Interviewer: What is the target?

Designer: A bacterial transposase, possibly just one domain of it. The site spans a helical face and a neighbouring region of helix and loop. Every structure and binding effect here is computed, not measured.

Interviewer: The target sequence is: MKKDHLTLTENDRTTLEGLLAKGTLAVKTFKRATALLELDRGKTLRAVAETLDVTYTTVAAWRNGYRTKGLDCLYDAPRSGRPIVIDGAQRAKVTALACSDAPEGHDRWTLRLLAEKVVEAGFCETISHTMVGTILKKTS

The starting minibinder, 63 residues long, is: MEKEIKKFMKKVLKSPNVSDSISYEEYLKLKRYYRIYKRKKKLSRRENNIYLFFKYLLEELEQ

Modelled complex:
């Protein structure tokens, strides 16, 4: 029980409260700051996860990050190079691109044209038109 | 709502790190828009792409 609980230093609590009062935080920073404060107040990992619409495992990782590196856990490390993995951010970019106007000289997007432009824009190092089709396919 | 959705899409396309670009207030709006599109009984091709955009973006922001 107490091992899953978190106690913030006074300075860290004050810092987190100040950050949240500014009202302009990125969503992940907001959620992490809020999670740490809620755990400090005695809320369970599960209760915090429900409130913030994240998994229990995610909240546990944020708590463990605070224990390891303090408030640096609010921020992800910078990523270098082009992404190789097709994750949620890349899928969001593919869908957003598909909603934009087709390039000059084309009257509509095709899966092959989208795949080409996704790579040209640097969203992915490679992507097949079959994967673009999978990304744009509605799941029933 | 269409103008604001276009703004979110442009922001996402320009952002090297999507999670750092979306504020908590914007996230709440995205959740509201996602629910509107999710409830529609029939989606055009364009609306389906918008629905998928919200679905993937929210999945990224909620992990």
């Amino acid at each position: 029980m107490k091992k899953d609980h978190l106690t913030l230093t006074e300075n860290d609590r004050t810092t987190l409260e100040g950050l949240l009062a500014k009202g302009t935080l990125a969503v992940k920073t907001f959620k992490r700051a809020t999670a740490l404060l809620e755990l400090d107040r005695g809320k369970t990992l599960r209760a915090v996860a429900e409130t913030l619409d994240v998994t229990y495992t995610t909240v546990a990782a944020w708590r463990n990050g605070y224990r390891t590196k303090g408030l640096d856990c609010l921020y992800d490390a910078p990523r270098s190079g082009r992404p190789i993995v097709i994750d949620g951010a890349q899928r969001a970019k593919v869908t957003a691109l598909a909603c934009s106007d087709a390039p000059e000289g084309h009257d509509r997007w095709t899966l092959r044209l989208l795949a080409e432009k996704v790579v040209e824009a640097g969203f992915c190092e490679t992507i097949s038109h079959t994967m673009v089709g999978t990304i744009l396919k509605k799941t029933s | 709502m269409e103008k604001e959705i276009k703004k979110f899409m442009k922001k996402v396309l320009k952002s090297p790190n999507v999670s750092d670009s979306i504020s908590y207030e914007e996230y709440l709006k995205l959740k509201r828009y996602y629910r509107i599109y999710k409830r529609k009984k029939k989606l055009s091709r364009r609306e389906n792409n918008i629905y998928l955009f919200f679905k993937y973006l929210l999945e990224e922001l909620e992990q």

Take N17D+S23T+E62Q. Binder Asn17 has no steady partner, Ser23 grazes target Leu25 to Val27, and Glu62 sits near target Asp53. Tighter or looser?

Designer: Predicted tighter, making this the best design so far. Asp17 forms a salt bridge with target Lys28, despite nearby Asp76, while Thr23 still only grazes. Gln62 rests against Asp53 without repelling it. Better charge matching probably helps, though no mutation is isolated.

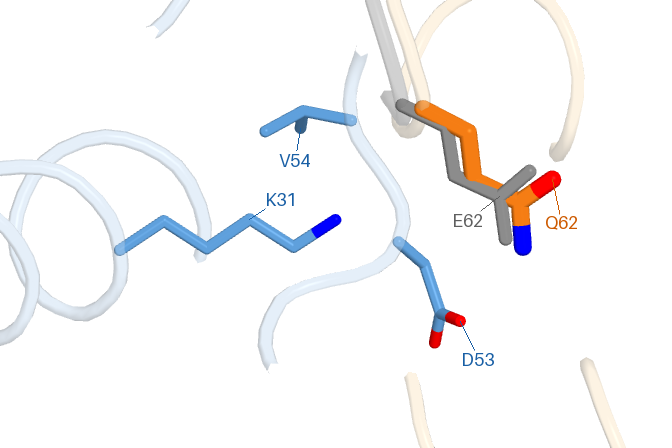
E62Q near target Lys31, Asp53 and Val54, with the old side chain gray, the new orange and target residues blue. The close-ups each come from a single predicted structure, whose polar contacts are dashed; the description keeps to bonds found in a majority of the models.

Interviewer: Phe53 lies against target Ala92 and Ala96, and Leu57 skims Ala92. Tell me if F53V+L57T compromises binding.

Designer: Yes, in the prediction. Val53 contacts target Thr95 and Ala96, and Thr57 still skims Ala92. Both side chains shrink, perhaps leaving the helix less well packed.

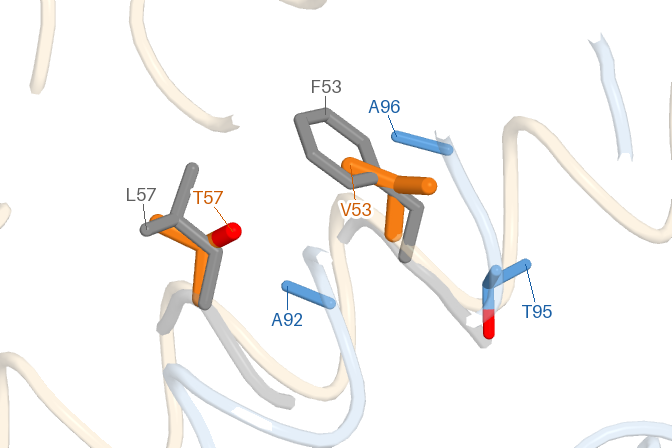
F53V+L57T near target Ala92, Thr95 and Ala96.

Interviewer: Tyr24 touches target Phe30 and bonds backbone to backbone with Leu25. Tyr56 covers target Arg91, Ala92, Thr95 and Ile135, hydrogen-bonding to Ile135's backbone. Is Y24K+Y56N worth pursuing?

Designer: No, it is predicted to bind worse. Lys24 loses the Leu25 bond. Asn56 hydrogen-bonds to Arg91 but leaves Thr95 and Ile135, suggesting it is too short to span that surface.

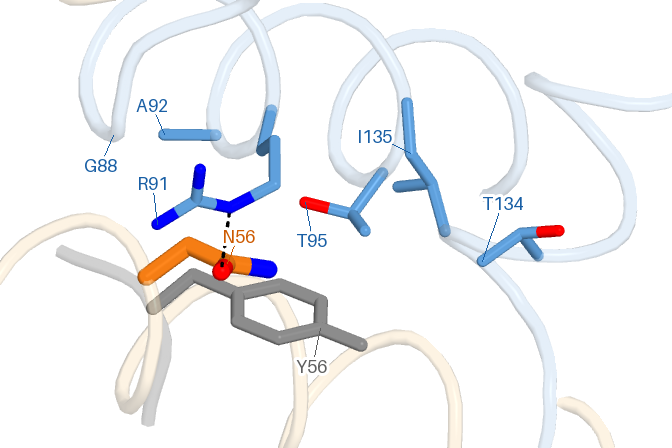
Y56N near target Arg91, Ala92, Thr95 and Ile135.

Interviewer: Met9 contacts target Ala96 and Cys99, Asp20 pairs with target Lys28, and Tyr24 meets Leu25 and Phe30. Would switching to M9E+D20W+Y24W improve our hit?

Designer: No, a large predicted setback, with no reliable binding arrangement to inspect. Putting charge on a nonpolar patch, removing a salt bridge or adding bulk could each contribute.

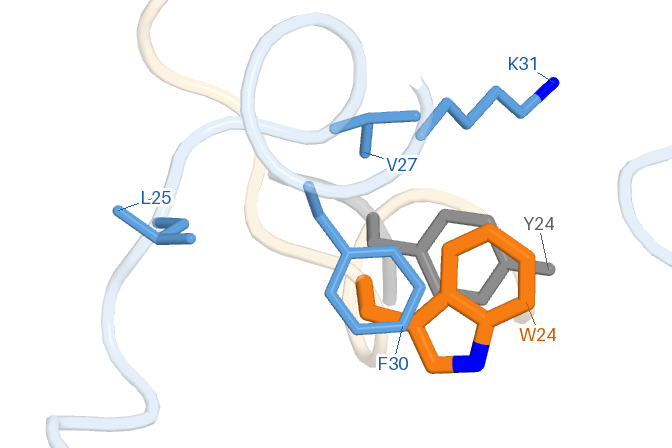
Y24W near target Leu25, Val27, Phe30 and Lys31.

Interviewer: Asn49 brushes the target around Cys99, Lys55 has no steady partner, and Leu61's backbone bonds to target Lys31. Does N49K+K55E+L61H cost us binding?

Designer: Yes, a great deal in the model, and the binder sits differently. Lys49 has no lasting contact, Glu55 reaches target Thr110 and Leu111, and His61 adds Val27. With that shift, the cause is unclear.

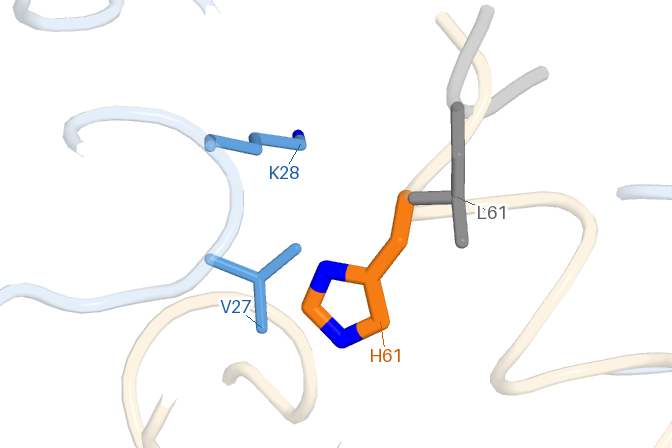
L61H near target Val27 and Lys28.

Interviewer: Leu13 contacts target Lys93, Ala96, Leu97 and Phe123. Glu60 lies on Gly88 and Ala89 near Asp87, and Gln62 on Asp53. How does L13I+E60H+Q62E rank?

Designer: About level in predicted binding, so we don't adopt it. Ile13 keeps only Ala96 and Phe123. His60 removes one repulsion while Glu62 restores another, so the effects may cancel.

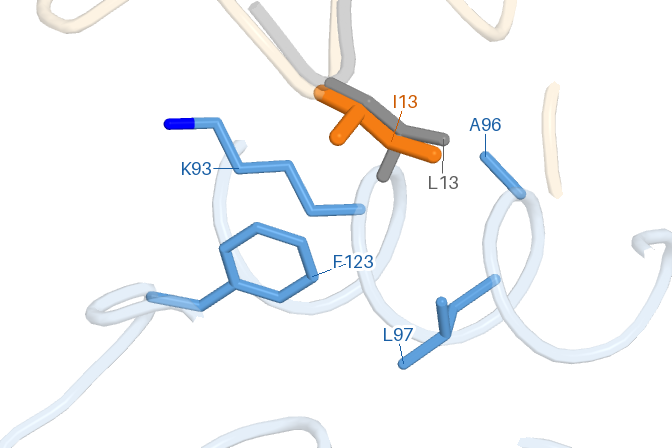
L13I near target Lys93, Ala96, Leu97 and Phe123.

Interviewer: Phe53 still touches target Ala92 and Ala96, and Glu60 still neighbours Asp87. Tighter or looser after F53V+E60Y?

Designer: Tighter in the model, and it becomes the best design so far. Tyr60 covers Gly88 and Ala89 without a negative charge, and such small residues plausibly let a ring lie close. Val53 shifts to Thr95 and Ala96, while binder Val12 gains Ala92 and Ala96. F53V also appeared in a weaker mutant, so its companion mutation seems to matter.

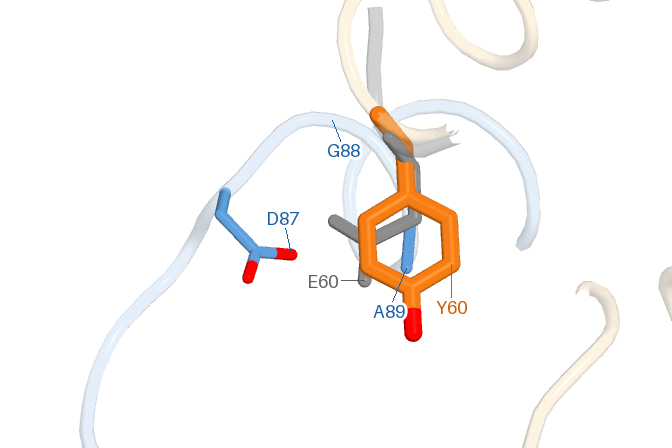
E60Y near target Asp87, Gly88 and Ala89.

Interviewer: Asp17 pairs with target Lys28, Tyr60 covers Gly88 and Ala89, and Gln62 touches Asp53. Tell me if D17N+Y60H+Q62E compromises binding.

Designer: Yes, severely, by prediction. His60 keeps both contacts, but Asn17 loses the salt bridge and Glu62 faces a like charge. Binder Ser19 also loses its backbone bond to Lys28, suggesting a loosened loop.

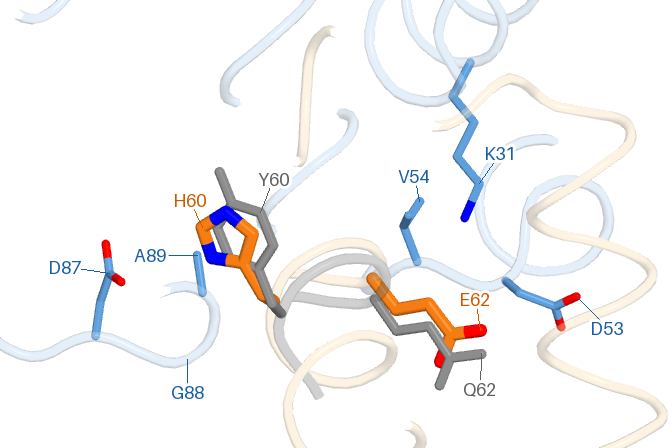
Q62E+Y60H near target Asp53, Asp87, Gly88 and Ala89.

Interviewer: Is D17N+L57Y worth pursuing? Asp17 holds target Lys28, and Leu57 now rests on Ala92.

Designer: No, computed binding is far worse. Tyr57 only grazes Ala92, and both the Asp17 bridge and Ser19's backbone bond disappear again. That points to the charge at 17, without clearing Tyr57.

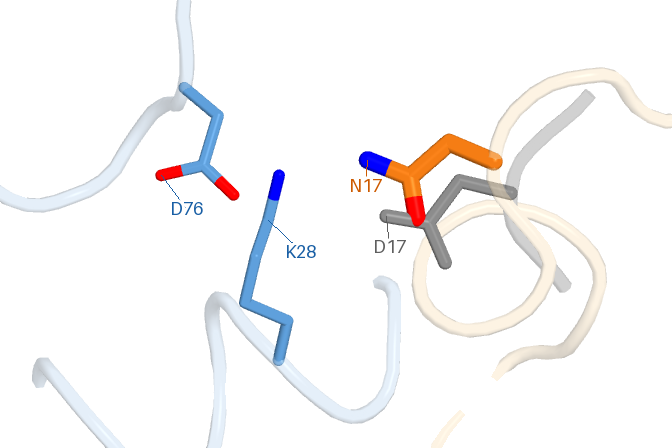
D17N near target Lys28 and Asp76.

Interviewer: Val53 meets target Thr95 and Ala96, Tyr60 meets Gly88 and Ala89, and Gln62 meets Asp53. Would V53F+Y60H+Q62E be an improvement?

Designer: No, a predicted setback. His60 holds its contacts, Glu62 brings back repulsion, and Phe53 reclaims Ala92 as binder Val12 loses it. This differs from the mutant containing D17N+Y60H+Q62E by keeping Asp17 and restoring Phe53, and its smaller drop fits a role for that salt bridge.

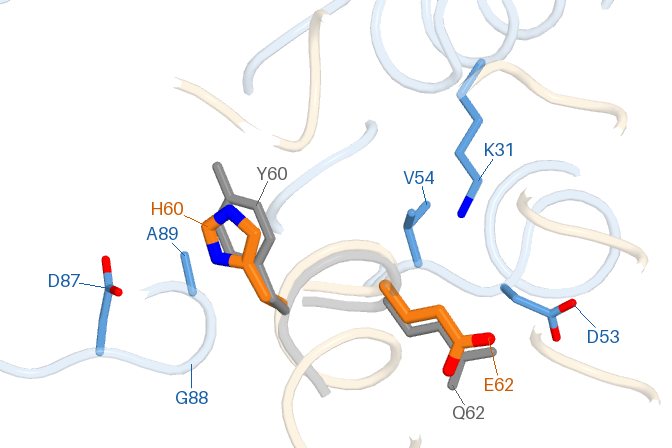
Q62E+Y60H beside target Lys31, Asp53, Gly88 and Ala89.

Interviewer: Tyr56 spans target Gly88 to Ile135. Leu61's backbone bonds to target Lys31, and Gln63's to Thr55 and Thr58. Does Y56N+L61Y+Q63K cost anything?

Designer: Yes, much of the predicted binding. Asn56 again gains an Arg91 hydrogen bond but gives up Ile135. Tyr61 adds Val27, Lys63 loses Thr55, and the Asp17 bridge breaks. The new contacts apparently cannot compensate.

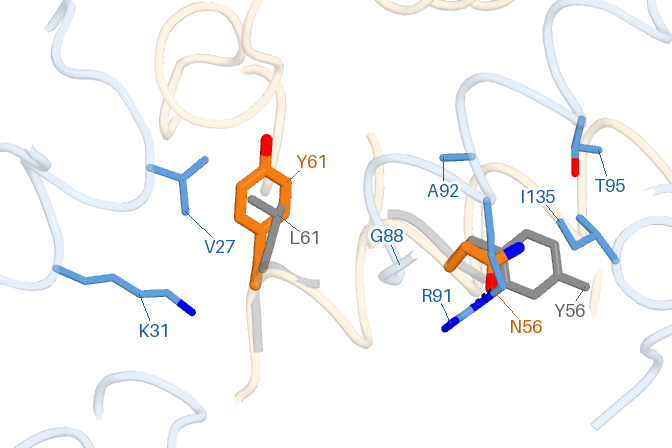
Y56N+L61Y near target Val27, Lys31, Arg91 and Ile135.

Interviewer: Leu52 contacts target Leu136 and Lys137, Tyr60 covers Gly88 and Ala89, and Gln63 bonds to Thr55 and Thr58. Where does L52I+Y60F+Q63H rank?

Designer: Far below the best design so far in predicted binding. No dependable complex emerges, so contacts cannot explain it, although the first two changes are chemically modest.

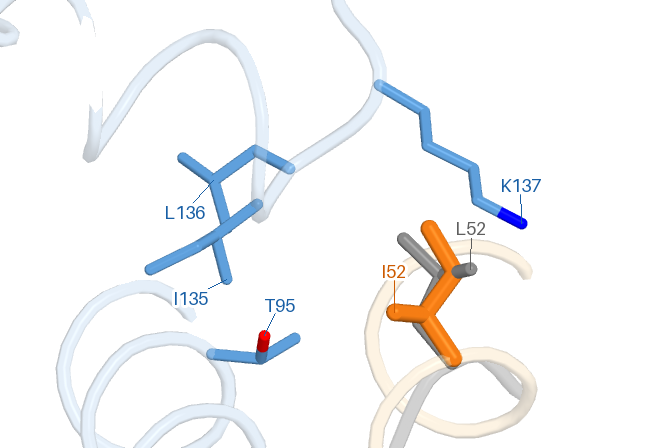
L52I near target Thr95, Ile135, Leu136 and Lys137.

Interviewer: Val12 touches target Ala92, Lys93 and Ala96, Ser15's backbone bonds to Lys93, and Gln63's to Thr55 and Thr58. Tighter or looser after V12L+S15Q+Q63A?

Designer: Much looser, as modelled. Gln15 keeps its bond, but Leu12 loses Ala96 and a backbone bond to Lys93, and Ala63 loses Thr55. The Asp17 bridge goes too; perhaps the larger side chains displace that loop.

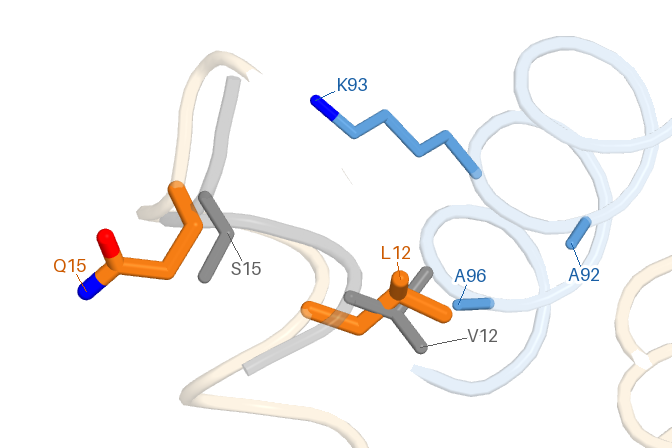
V12L+S15Q near target Ala92, Lys93 and Ala96.

Interviewer: Met9 now touches only target Ala96, Val12 sits as before, and Lys14 has no steady partner. Tell me if M9F+V12T+K14E compromises binding.

Designer: It doesn't; predicted binding strengthens, making this the best design so far. Phe9 reaches both Ala96 and Cys99. Thr12, similar in size to valine, loses Ala96 but keeps Ala92 and Lys93, while Glu14 stays unpartnered. The ring's wider nonpolar coverage is a plausible, unisolated cause.

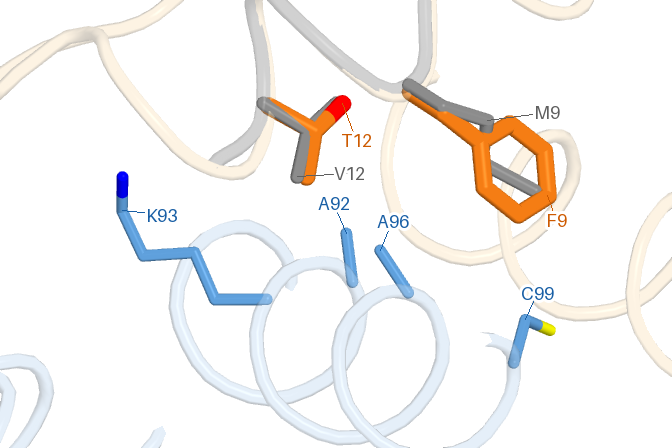
V12T+M9F near target Ala92, Lys93, Ala96 and Cys99.

Interviewer: Phe9 covers target Ala96 and Cys99, Tyr24 now touches target Val27, Phe30 and Lys31, and the binder's own Lys31 pairs with target Asp53. Is F9L+Y24I+K31R worth pursuing?

Designer: No, it is expected to bind far worse. Leu9 keeps both partners, but Ile24 packs against Phe30 alone. Arg31 loses the salt bridge despite staying positive, so geometry probably matters as well as charge.

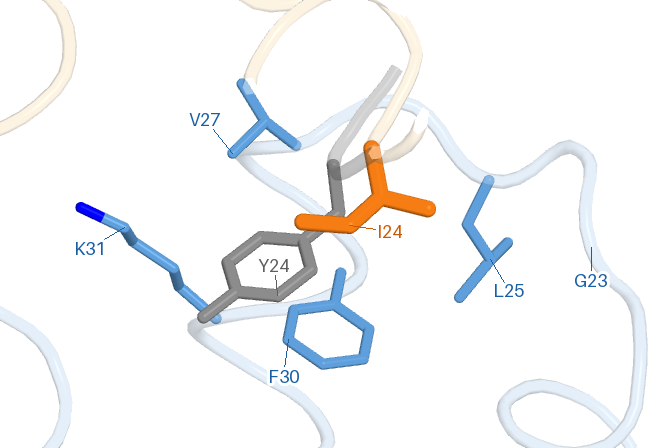
Y24I near target Leu25, Val27, Phe30 and Lys31.

Interviewer: Tyr56 reaches target Ile135, Leu57 touches Ala92, and Glu59 pairs with Arg91. Would moving to Y56W+L57W+E59D help?

Designer: No, a major predicted setback, with no trustworthy placement. Neighbouring tryptophans may crowd the helical face, and aspartate may fall short of Arg91.

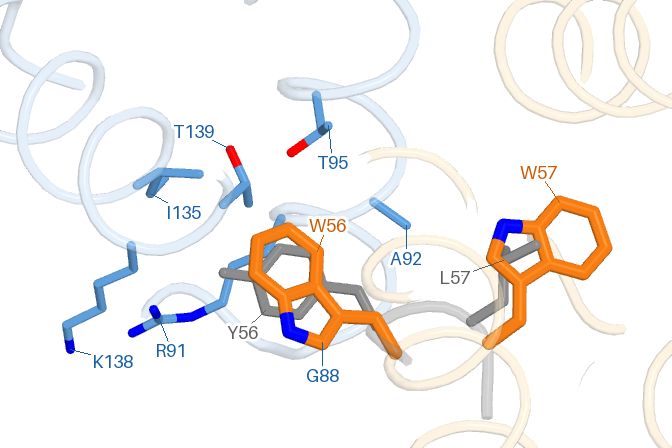
Y56W+L57W near target Gly88, Arg91, Ala92 and Ile135.

Interviewer: Ser19 lies against target Lys28 with a backbone bond, while Phe9 and Tyr24 cover their usual patches. Does F9L+S19D+Y24R cost us?

Designer: Yes, heavily, in the prediction. Asp19 gains a salt bridge to Lys28, but the backbone bond and Asp17's bridge vanish, so the acids may compete. Leu9 keeps its contacts, while Arg24 loses target Val27 and Lys31.

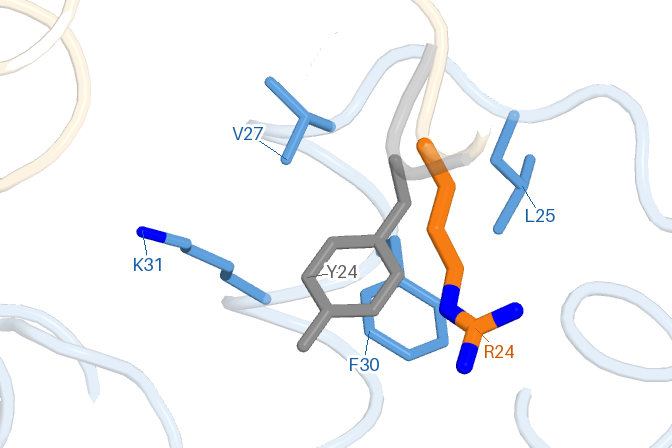
Y24R near target Leu25, Val27, Phe30 and Lys31.

Interviewer: Ile22 bonds backbone to backbone with target Val27, and Tyr24 does so with Leu25 while covering Val27, Phe30 and Lys31. How does I22F+Y24M rank?

Designer: Far lower in computed binding. Both backbone bonds survive, but Met24 packs only on Phe30. Tyrosine's ring seems to fit better, though Phe22 may share the blame.

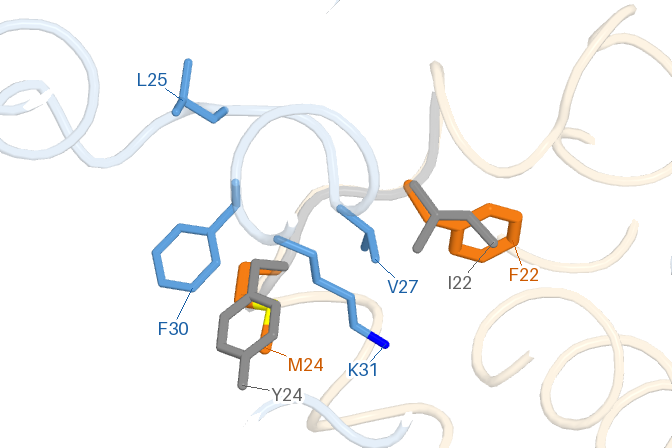
Y24M+I22F near target Leu25, Val27, Phe30 and Lys31.

Interviewer: Ile22, Tyr56 and Leu61 hydrogen-bond to target Val27, Ile135 and Lys31 respectively. Tighter or looser after I22L+Y56I+L61K?

Designer: Predicted far looser, with no credible bound structure. Isoleucine lacks tyrosine's ring and hydroxyl, but the cause stays uncertain.

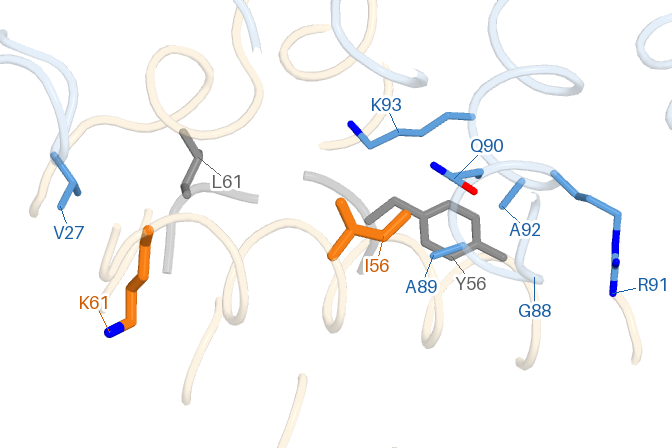
Y56I+L61K near target Val27, Gly88, Arg91 and Ala92.

Interviewer: Which design comes out best overall?

Designer: The one carrying M9F+V12T+K14E+N17D+S23T+F53V+E60Y+E62Q. It has a confidently modelled interface and is predicted to bind far better than the start.

Its sequence is: MEKEIKKFFKKTLESPDVSDSITYEEYLKLKRYYRIYKRKKKLSRRENNIYLVFKYLLEYLQQ

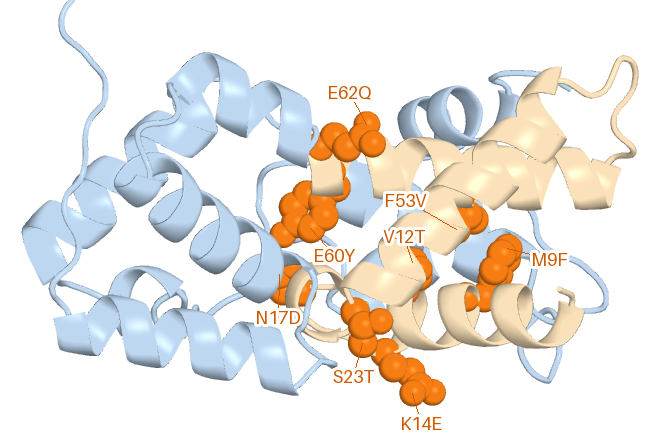
The final complex, with the target pale blue, the binder pale orange and side chains differing from the start as orange spheres.

Interviewer: What does this target want from a binder?

Designer: The predictions favor nonpolar coverage of the target helix from Gly88 to Cys99, using binder Phe9, Leu13, Val53 and Tyr60, with a compact residue at 12. They favor tyrosine at 56, reaching target Ile135, and at 24, against Val27, Phe30 and Lys31. Every mutant replacing either fares worse, though always alongside other mutations.

They also favor Asp17 and Asp20 at target Lys28, Glu59 at Arg91, and binder Lys31 with neutral Gln62 at Asp53. Preserve the backbone bonds from binder 19, 22 and 24. Avoid acids facing target Asp53 or Asp87, extra bulk at 56 and 57, and new contacts that displace the loop's hold on Lys28.